The target is bovine Fanconi anemia core complex-associated protein 24, a DNA repair protein.

Target sequence: MESNPPDSTGPMHVPFGHIVANEKWRGSQLAQGMQGKIKLVFEDGLTPVDFYLSSKSCILYITEAELVAGNGYRKRLVRVRNSNKLQGIVVVEKTQMSEQYFPAVQKFTVLDLGMVLLPVASQMEASCLIIQLVQEQTREPSKNPFLRKKRALVSEPALLRSVQQIPGVGKVKAPLLLQRFPSIQQLSNASLRELEAVVGPAAAQRIHAFFSQPR

Starting minibinder, 93 residues: MIFEFTFRVRDPSGQLLQAVGQALVFKNGDFPKILQLFVITYPAGDKDGPTQSFVLLEKPVFVPPDNVGSEEEFIDVLKRIAYEKVKDRMARQ

Computed backbone of the complex, before any changes:
Amino acid sequence: MESNPPDSTGPMHVPFGHIVANEKWRGSQLAQGMQGKIKLVFEDGLTPVDFYLSSKSCILYITEAELVAGNGYRKRLVRVRNSNKLQGIVVVEKTQMSEQYFPAVQKFTVLDLGMVLLPVASQMEASCLIIQLVQEQTREPSKNPFLRKKRALVSEPALLRSVQQIPGVGKVKAPLLLQRFPSIQQLSNASLRELEAVVGPAAAQRIHAFFSQPR
Amino acid sequence: MIFEFTFRVRDPSGQLLQAVGQALVFKNGDFPKILQLFVITYPAGDKDGPTQSFVLLEKPVFVPPDNVGSEEEFIDVLKRIAYEKVKDRMARQ
């Protein structure tokens, strides 16, 4: 009955800054990892959904235990995939105990169902991931935050502001760096010695580390 | 944001594979960061054939912010990264 409304708001309302969680997650490490960083509202009757991130987006969470127990998770995935009003994101615990099943989960989820699959090593990692997904959803849907306007990126003030986000680079050092390295690509590829020639050894180490470390 | 993409790649034996890939990318100021990148492959034209899974990142990596003017161009950057990593992984097998 409720699965038929044409309205994109569907049967679930998720207040701004909130996640609506299936009651079964109350008291879990996953829920504890989110509390204090985002507001959880626990509801019954959400199965097959584990978390609603918005009226259109949800999490289907596959635990290590579910993977070890067999293929029972598949029915939940199919039910959500067959819904034309929900975008399901499948999060799977890929641990030492469950990793042997990951290729099968990936084939079923990604190839057979065409759904998004995100592996995590623990419920604490999953909590961070889910919070980040909600935070990314709050920007304008018609605007990709990872794109720069071709013309705006060439604007010297915008480029200077971007470079100042690098640790140890302020309003004095940013123009010096851009005089020697006119683009972010050139700056990110600069050797420690090249950076030291422009800004000195302490700042050079911080800049080089920023571009060299994955964190 | 989650980006989905496809590409073709030949394995070392010359077999053409269809690749289906996915990237989880978060903004970090002006410096986007790929948190997850993976690909699953199957023989081109035979989706029921043998598959291979590639989890391509051990650690998050930064994508330089000055590369692109559109989402399609950004997806092309992700594809290129994924393609090169898959080729490298296949060469080590």
């Amino acid at each position: 009955m409720e699965s038929n409304p044409p309205d994109s708001t569907g049967p679930m309302h998720v207040p701004f800054g909130h996640i609506v969680a299936n009651e079964k997650w109350r008291g879990s490490q996953l829920a504890q990892g989110m509390q204090g960083k985002i507001k959880l509202v626990f509801e019954d009757g959400l199965t097959p959904v584990d978390f609603y991130l918005s009226s259109k987006s949800c999490i289907l969470y596959i635990t290590e235990a579910e993977l070890v127990a067999g293929n029972g998770y598949r029915k939940r995935l199919v039910r959500v995939r067959n819904s034309n009003k929900l975008q399901g994101i499948v999060v799977v615990e890929k641990t030492q105990m469950s990793e042997q099943y990951f290729p099968a989960v990936q084939k079923f989820t990604v190839l057979d169902l065409g759904m998004v699959l995100l592996p995590v090593a623990s419920q604490m990692e999953a909590s961070c991931l889910i919070i980040q997904l909600v935070q990314e959803q709050t920007r304008e849907p018609s605007k990709n935050p990872f794109l720069r306007k071709k013309r705006a990126l060439v604007s010297e003030p915008a480029l200077l502001r971007s470079v100042q986000q690098i640790p140890g680079v302020g309003k004095v050092k940013a123009p010096l760096l851009l005089q020697r390295f006119p683009s972010i690509q050139q700056l990110s590829n600069a050797s420690l010695r090249e950076l030291e020639a422009v800004v000195g050894p302490a700042a050079a180490q911080r800049i080089h580390a920023f571009f060299s470390q994955p964190r | 944001m989650i980006f989905e993409f496809t590409f073709r790649v030949r394995d070392p034996s010359g077999q053409l594979l269809q690749a289906v890939g996915q990237a989880l990318v978060f903004k970090n100021g002006d410096f986007p960061k790929i948190l997850q990148l993976f690909v699953i492959t199957y023989p081109a034209g035979d989706k029921d054939g043998p598959t291979q899974s590639f989890v391509l990142l051990e650690k998050p990596v930064f994508v330089p912010p000055d590369n692109v003017g559109s989402e399609e161009e950004f997806i092309d950057v992700l594809k290129r990264i994924a393609y090169e990593k898959v080729k490298d992984r296949m060469a080590r097998q």

The site includes a largely hydrophobic stretch from target V110 to P119, a loop bearing P145 and F146, and a surface around I184, F210 and the terminal R215. All structures and changes in binding come from computer predictions rather than laboratory measurements. Each mutant is built on and compared with the incumbent, the best design so far.

## Mutant 1

Q: Binder loop residue P65 rests on target I184. What does P to R at position 65 do?

A: It is predicted to be neutral. The binder shifts, and the arginine meets target P145, where repulsion from nearby R148 may offset any gain.

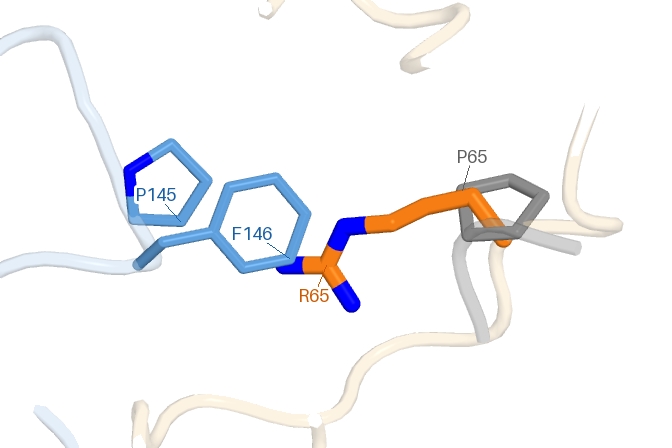
P to R at position 65 near target P145 and F146, with the old binder overlaid on the new pose (old side chain gray, new orange, target blue). Here and below, any dashes link polar atoms that lie close in one sampled model; the text follows the consensus of the predictions, so the two can differ.

## Mutant 2

Q: In the binder's first strand, F3 touches target F146. How does F to L at position 3 fare?

A: Predicted binding is weaker. Leucine makes no lasting contact, suggesting that the larger aromatic ring is needed to reach target F146.

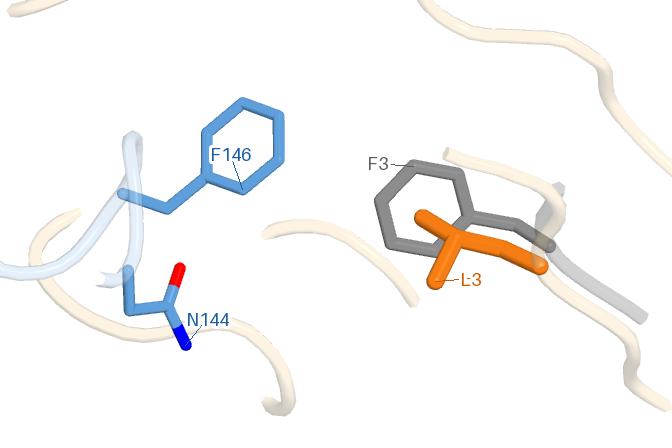
F to L at position 3, beside target N144 and F146.

## Mutant 3

Q: Binder N28 and N67 lack steady contacts, and V39 grazes target Q106. What follows from N to E at position 28, V to A at 39 and N to D at 67?

A: The ranking hardly moves. Binder E28 gains a salt bridge to target R215 and touches F210, but packing is lost elsewhere.

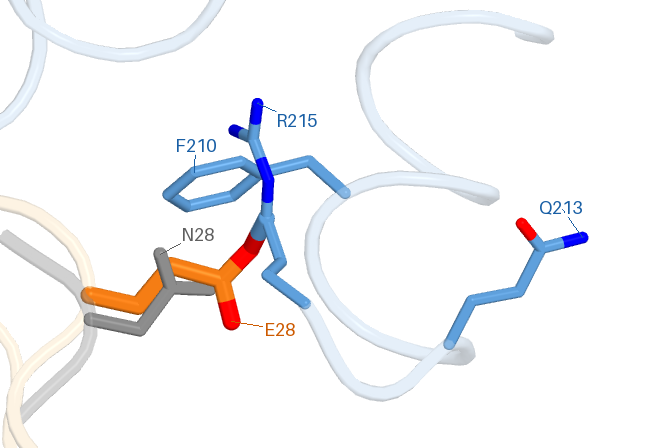
N to E at position 28, with target F210, Q213 and R215.

## Mutant 4

Q: In the binder's second strand, K27 lies against target P145 and F146 and hydrogen-bonds to the P145 backbone. What about K to V at position 27, with V to A at 39 beside target Q106?

A: This mutant ranks slightly higher and becomes the incumbent. Binder V27 still touches target P145, and its backbone bonds to target E136 and R139. Valine's preference for strands may help, though the two mutations are not separated here.

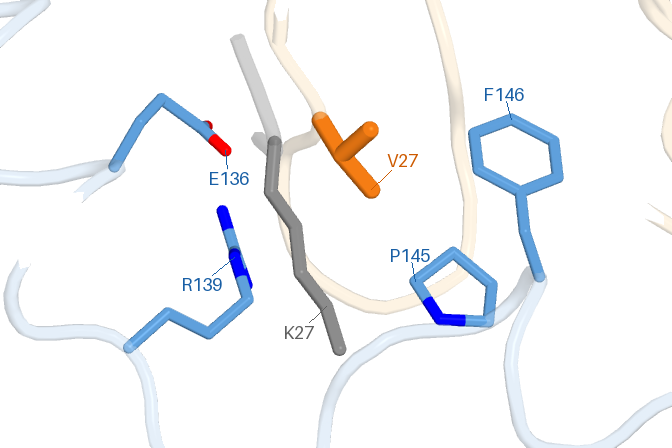
K to V at position 27, among target E136, R139, P145 and F146.

## Mutant 5

Q: Binder D30 pairs with target R148 and hydrogen-bonds to S162 and Q165; binder P32 touches target F146, and binder Q36 bonds to the target P119 backbone. What comes of D to L at position 30, P to Y at 32 and Q to V at 36?

A: The combination is predicted to be deleterious. All three pack against the target, and the tyrosine bonds to K149, but losing the polar interactions at 30 and 36 may cost more.

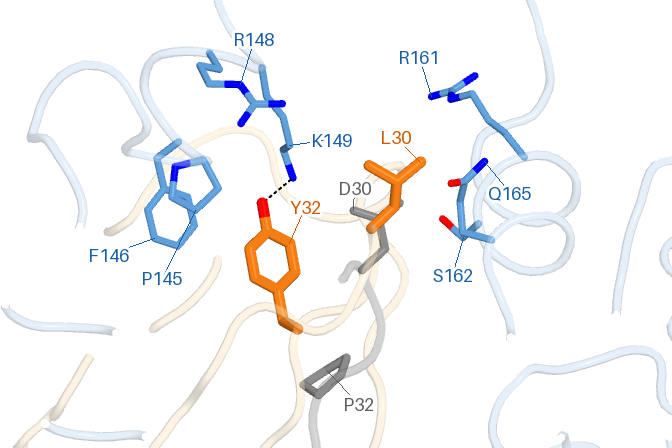
D to L at position 30 and P to Y at 32, near target F146, R148 and S162.

## Mutant 6

Q: Binder P65 touches target I184, and binder D66 bonds to the target backbone at I184 and Q185. What happens with P to R at position 65 and D to A at 66?

A: Predicted binding is about the same. The loop now bonds to the target backbone at P145 and V154, apparently an even trade.

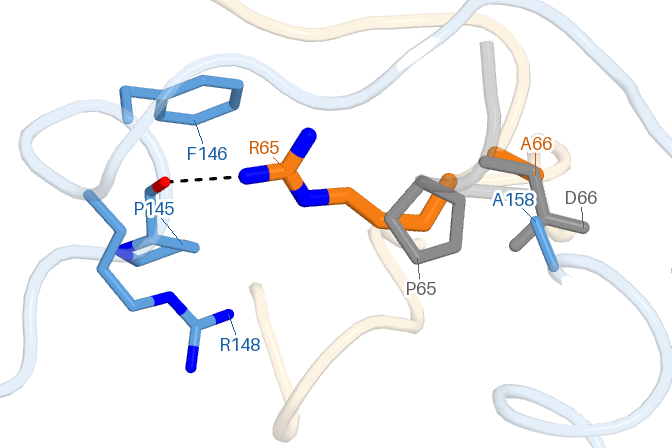
P to R at position 65 and D to A at 66, overlaid near target P145 and R148.

## Mutant 7

Q: Y42, in the binder's third strand, leans on target L111. How does Y to V at position 42 compare?

A: It ranks lower. Valine only brushes target L111 and is probably too short to replace the ring.

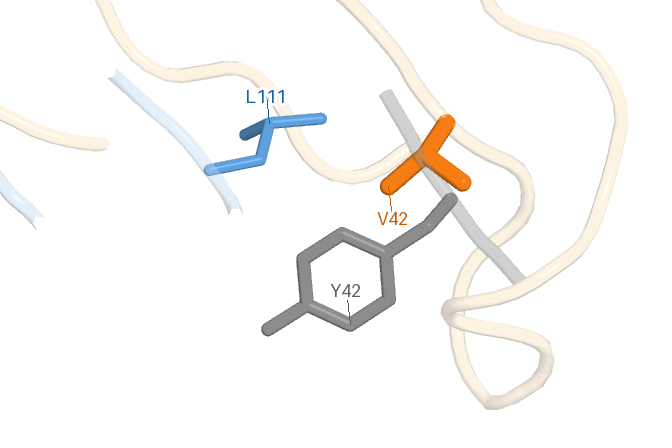
Y to V at position 42, beside target L111.

## Mutant 8

Q: Binder L16 has no regular partner, V27 meets target E136, R139 and P145, and binder L35 touches target P214. What of L to E at position 16, V to P at 27 and L to P at 35?

A: By the model, this mutant is far less likely to bind, and it cannot be placed reliably. Proline lacks a backbone amide hydrogen, so two within strands may disrupt the sheet; the glutamate could also contribute.

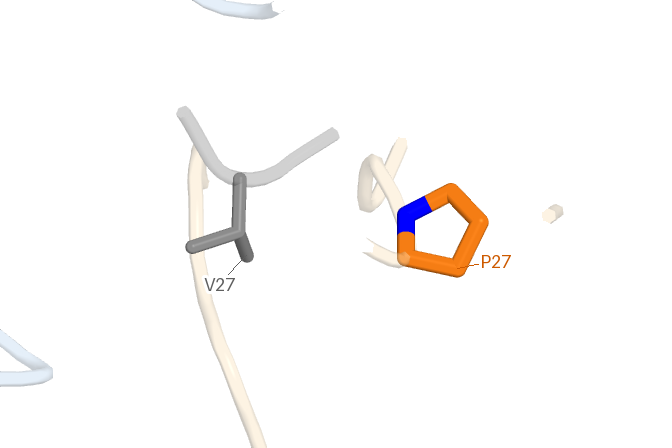
V to P at position 27, with the old binder overlaid on the new pose.

## Mutant 9

Q: Binder Q22 and K33 bond to the target backbone, the first at L117 and the second at F210 and Q213, while binder P64 touches target Q185. What results from Q to F at position 22, K to F at 33 and P to F at 64?

A: Together they are predicted to be harmless. The rings settle on target residues including V116, F210 and I184, so hydrophobic packing may compensate for the lost hydrogen bonds.

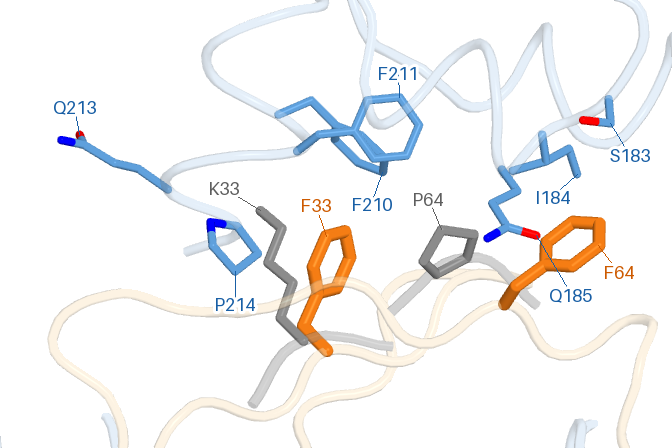
K to F at position 33 and P to F at 64, with target I184, F210 and F211.

## Mutant 10

Q: The backbone of binder V27 bonds to target E136 and R139. What does V to P at position 27 do alone?

A: Predicted binding is slightly weaker. Proline touches target E136 and P145 but loses both bonds, a plausible cause. Alone, it does not account for mutant 8's large drop.

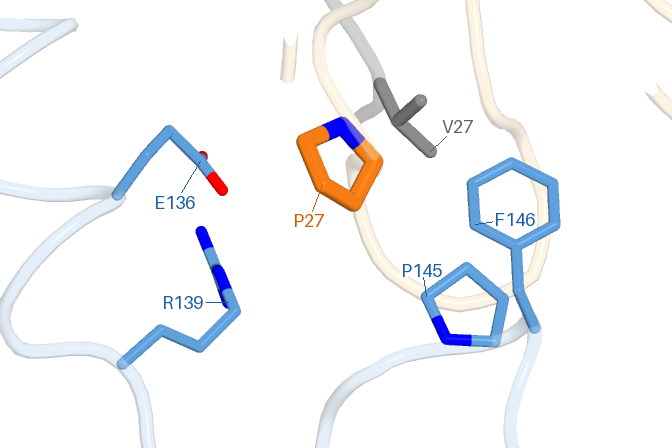
V to P at position 27, near target E136, R139 and P145.

## Mutant 11

Q: Binder N28 and F38 touch target F210 and P119 respectively, while K87, in the binder's helix, has no steady partner. How do N to E at position 28, F to P at 38 and K to F at 87 fare?

A: The mutant ranks far lower, with no dependable binding geometry. Proline in the third strand is a likely suspect, though its effect is not isolated.

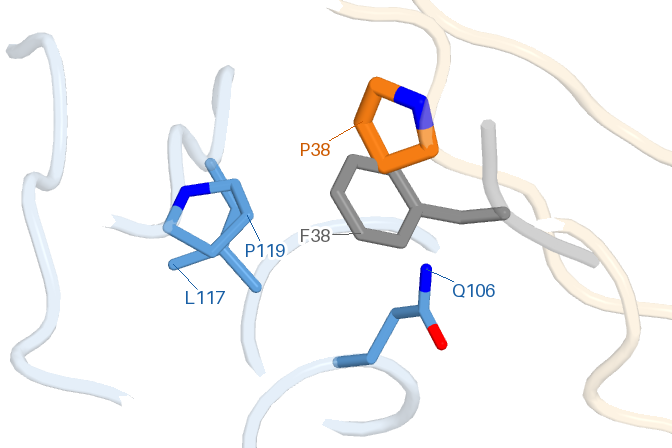
F to P at position 38, overlaid near target Q106, L117 and P119.

## Mutant 12

Q: Binder V27 bonds to target E136 and R139, and binder P65 touches target I184. What about V to K at position 27 with P to R at 65?

A: The pair is predicted to be harmful. Lysine loses those backbone bonds, and arginine packs near the like charges of target R148 and R151. Since the arginine is neutral in mutant 1, position 27 seems the likelier cause.

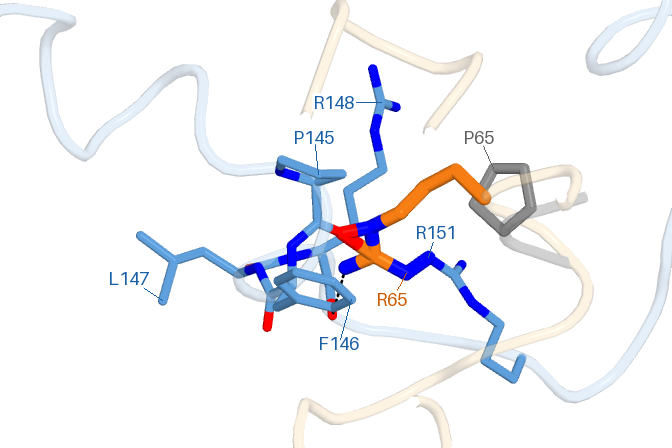
P to R at position 65, overlaid near target P145, R148 and R151.

## Mutant 13

Q: Binder N28, P32 and P65 touch target F210, F146 and I184 respectively. What follows from N to E at position 28, P to F at 32 and P to R at 65?

A: Predicted binding is slightly stronger, making this the incumbent. Glutamate bonds to target Q213, phenylalanine covers target P145 and F146, and arginine bonds to the P145 backbone. A fuller grip on that loop may help, but the credit cannot be divided.

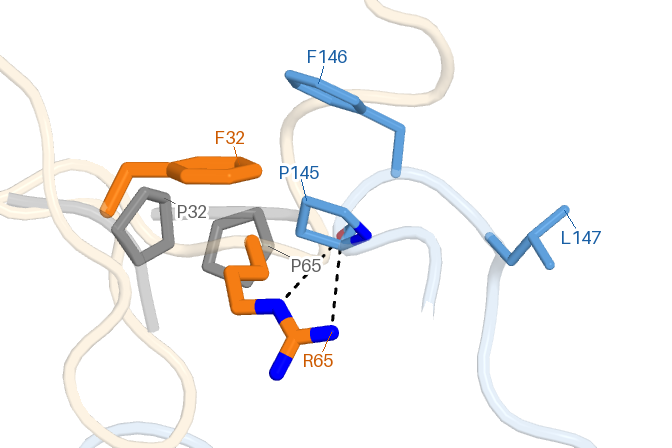
P to F at position 32 and P to R at 65, overlaid near target P145 and F146.

## Mutant 14

Q: Binder L24 sits against target L118 and L129, and E71, in the binder's helix, touches target F146. What do L to E at position 24 and E to H at 71 change?

A: They are predicted to be neutral. Histidine stays on target F146, while glutamate swaps target L118 for a salt bridge to R215, perhaps of similar worth.

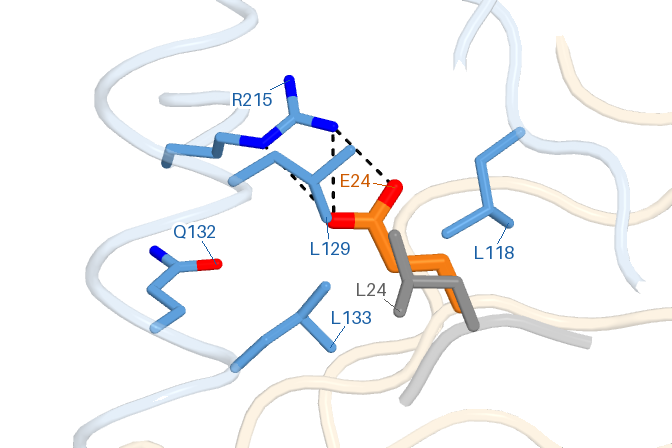
L to E at position 24, with target L118, L129 and R215.

## Mutant 15

Q: Binder E28 bonds to target Q213, and binder L35 touches target R215. What happens with E to D at position 28 and L to Q at 35?

A: The mutant ranks about level with the incumbent. Neither new residue holds a contact, suggesting that these links to the target's tail matter little.

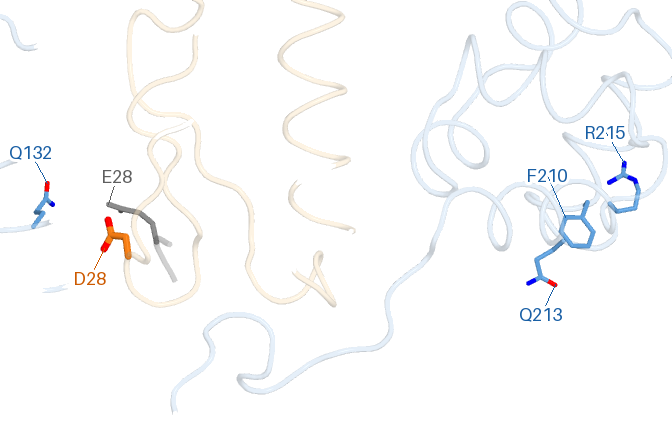
E to D at position 28, near target F210, Q213 and R215.

## Mutant 16

Q: Binder P64 touches target I184, while binder S70 grazes and E71 contacts target F146. What of P to K at position 64, S to T at 70 and E to D at 71?

A: Predicted binding barely changes, although the binder shifts. Lysine finds no steady partner, threonine meets target R151, and aspartate adds target V154. Gains and losses appear to cancel.

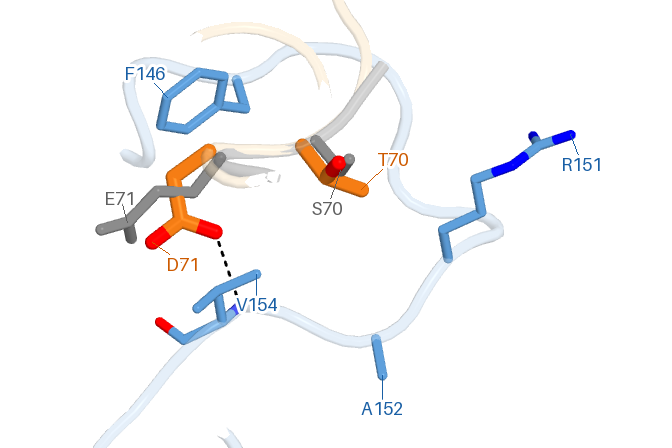
S to T at position 70 and E to D at 71, overlaid near target F146, R151 and V154.

## Mutant 17

Q: F38, in the binder's third strand, now lies against target Q106 and V110. How does F to T at position 38 fare?

A: It is predicted to be beneficial, and the mutant becomes the incumbent. Threonine touches target P119, while binder V20 and Q22 reach target V110. A smaller residue suited to strands may let the sheet sit closer.

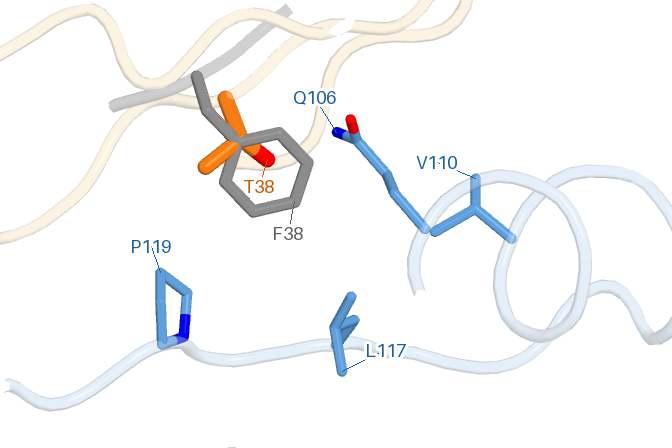
F to T at position 38, among target Q106, V110, L117 and P119.

## Mutant 18

Q: Binder R10 has no steady contact, while L35 and T51 touch target P214 and K107 respectively. What results from R to K at position 10, L to Q at 35 and T to S at 51?

A: The mutant is about as likely to bind, by the model. Lysine and glutamine hold no contacts and serine only skims target K107 and L111, so these positions seem peripheral.

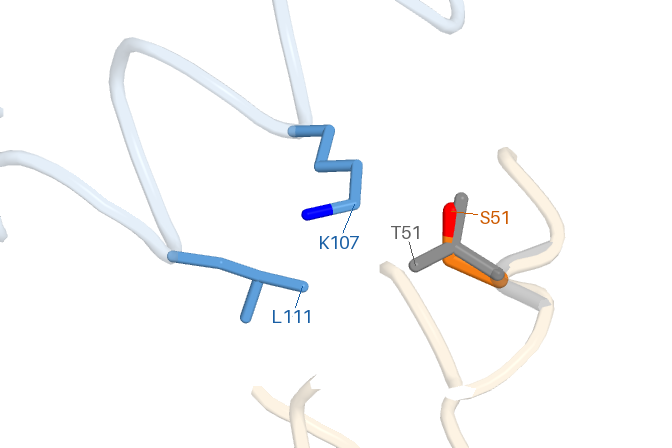
T to S at position 51, beside target K107 and L111.

## What the predictions favor

Mutant 17 is the best overall and ranks far higher than the start. It carries K to V at position 27, N to E at 28, P to F at 32, F to T at 38, V to A at 39 and P to R at 65.

Final sequence: MIFEFTFRVRDPSGQLLQAVGQALVFVEGDFFKILQLTAITYPAGDKDGPTQSFVLLEKPVFVPRDNVGSEEEFIDVLKRIAYEKVKDRMARQ

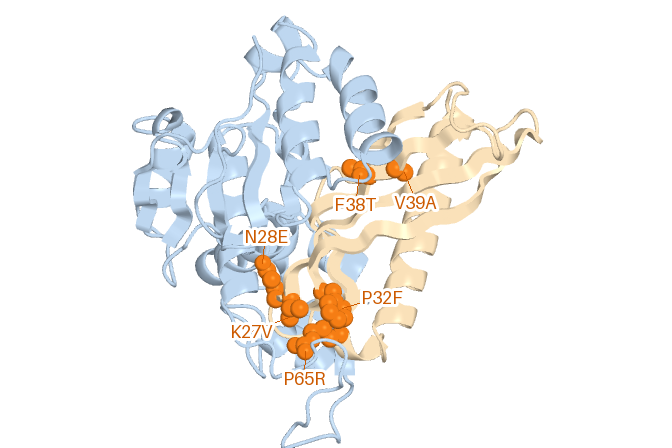
The final complex, with the target pale blue, the binder pale orange and the mutated side chains as orange spheres.

The predictions favor aromatic rings at binder positions 3 and 42, reaching target F146 and L111, and compact threonine over phenylalanine at 38, beside target P119. At binder position 27, valine is preferred to proline and probably to lysine. Binder F32 and R65 engage the target loop at P145, though their modest predicted benefit is shared with binder E28. Binder F31, I40 and F62 add hydrophobic packing but are never varied.

The predictions argue against smaller aliphatic side chains at 3 and 42, against new prolines in the second and third strands and, more tentatively, against making polar positions 30 and 36 hydrophobic. An added salt bridge or aromatic contact does not guarantee stronger predicted binding.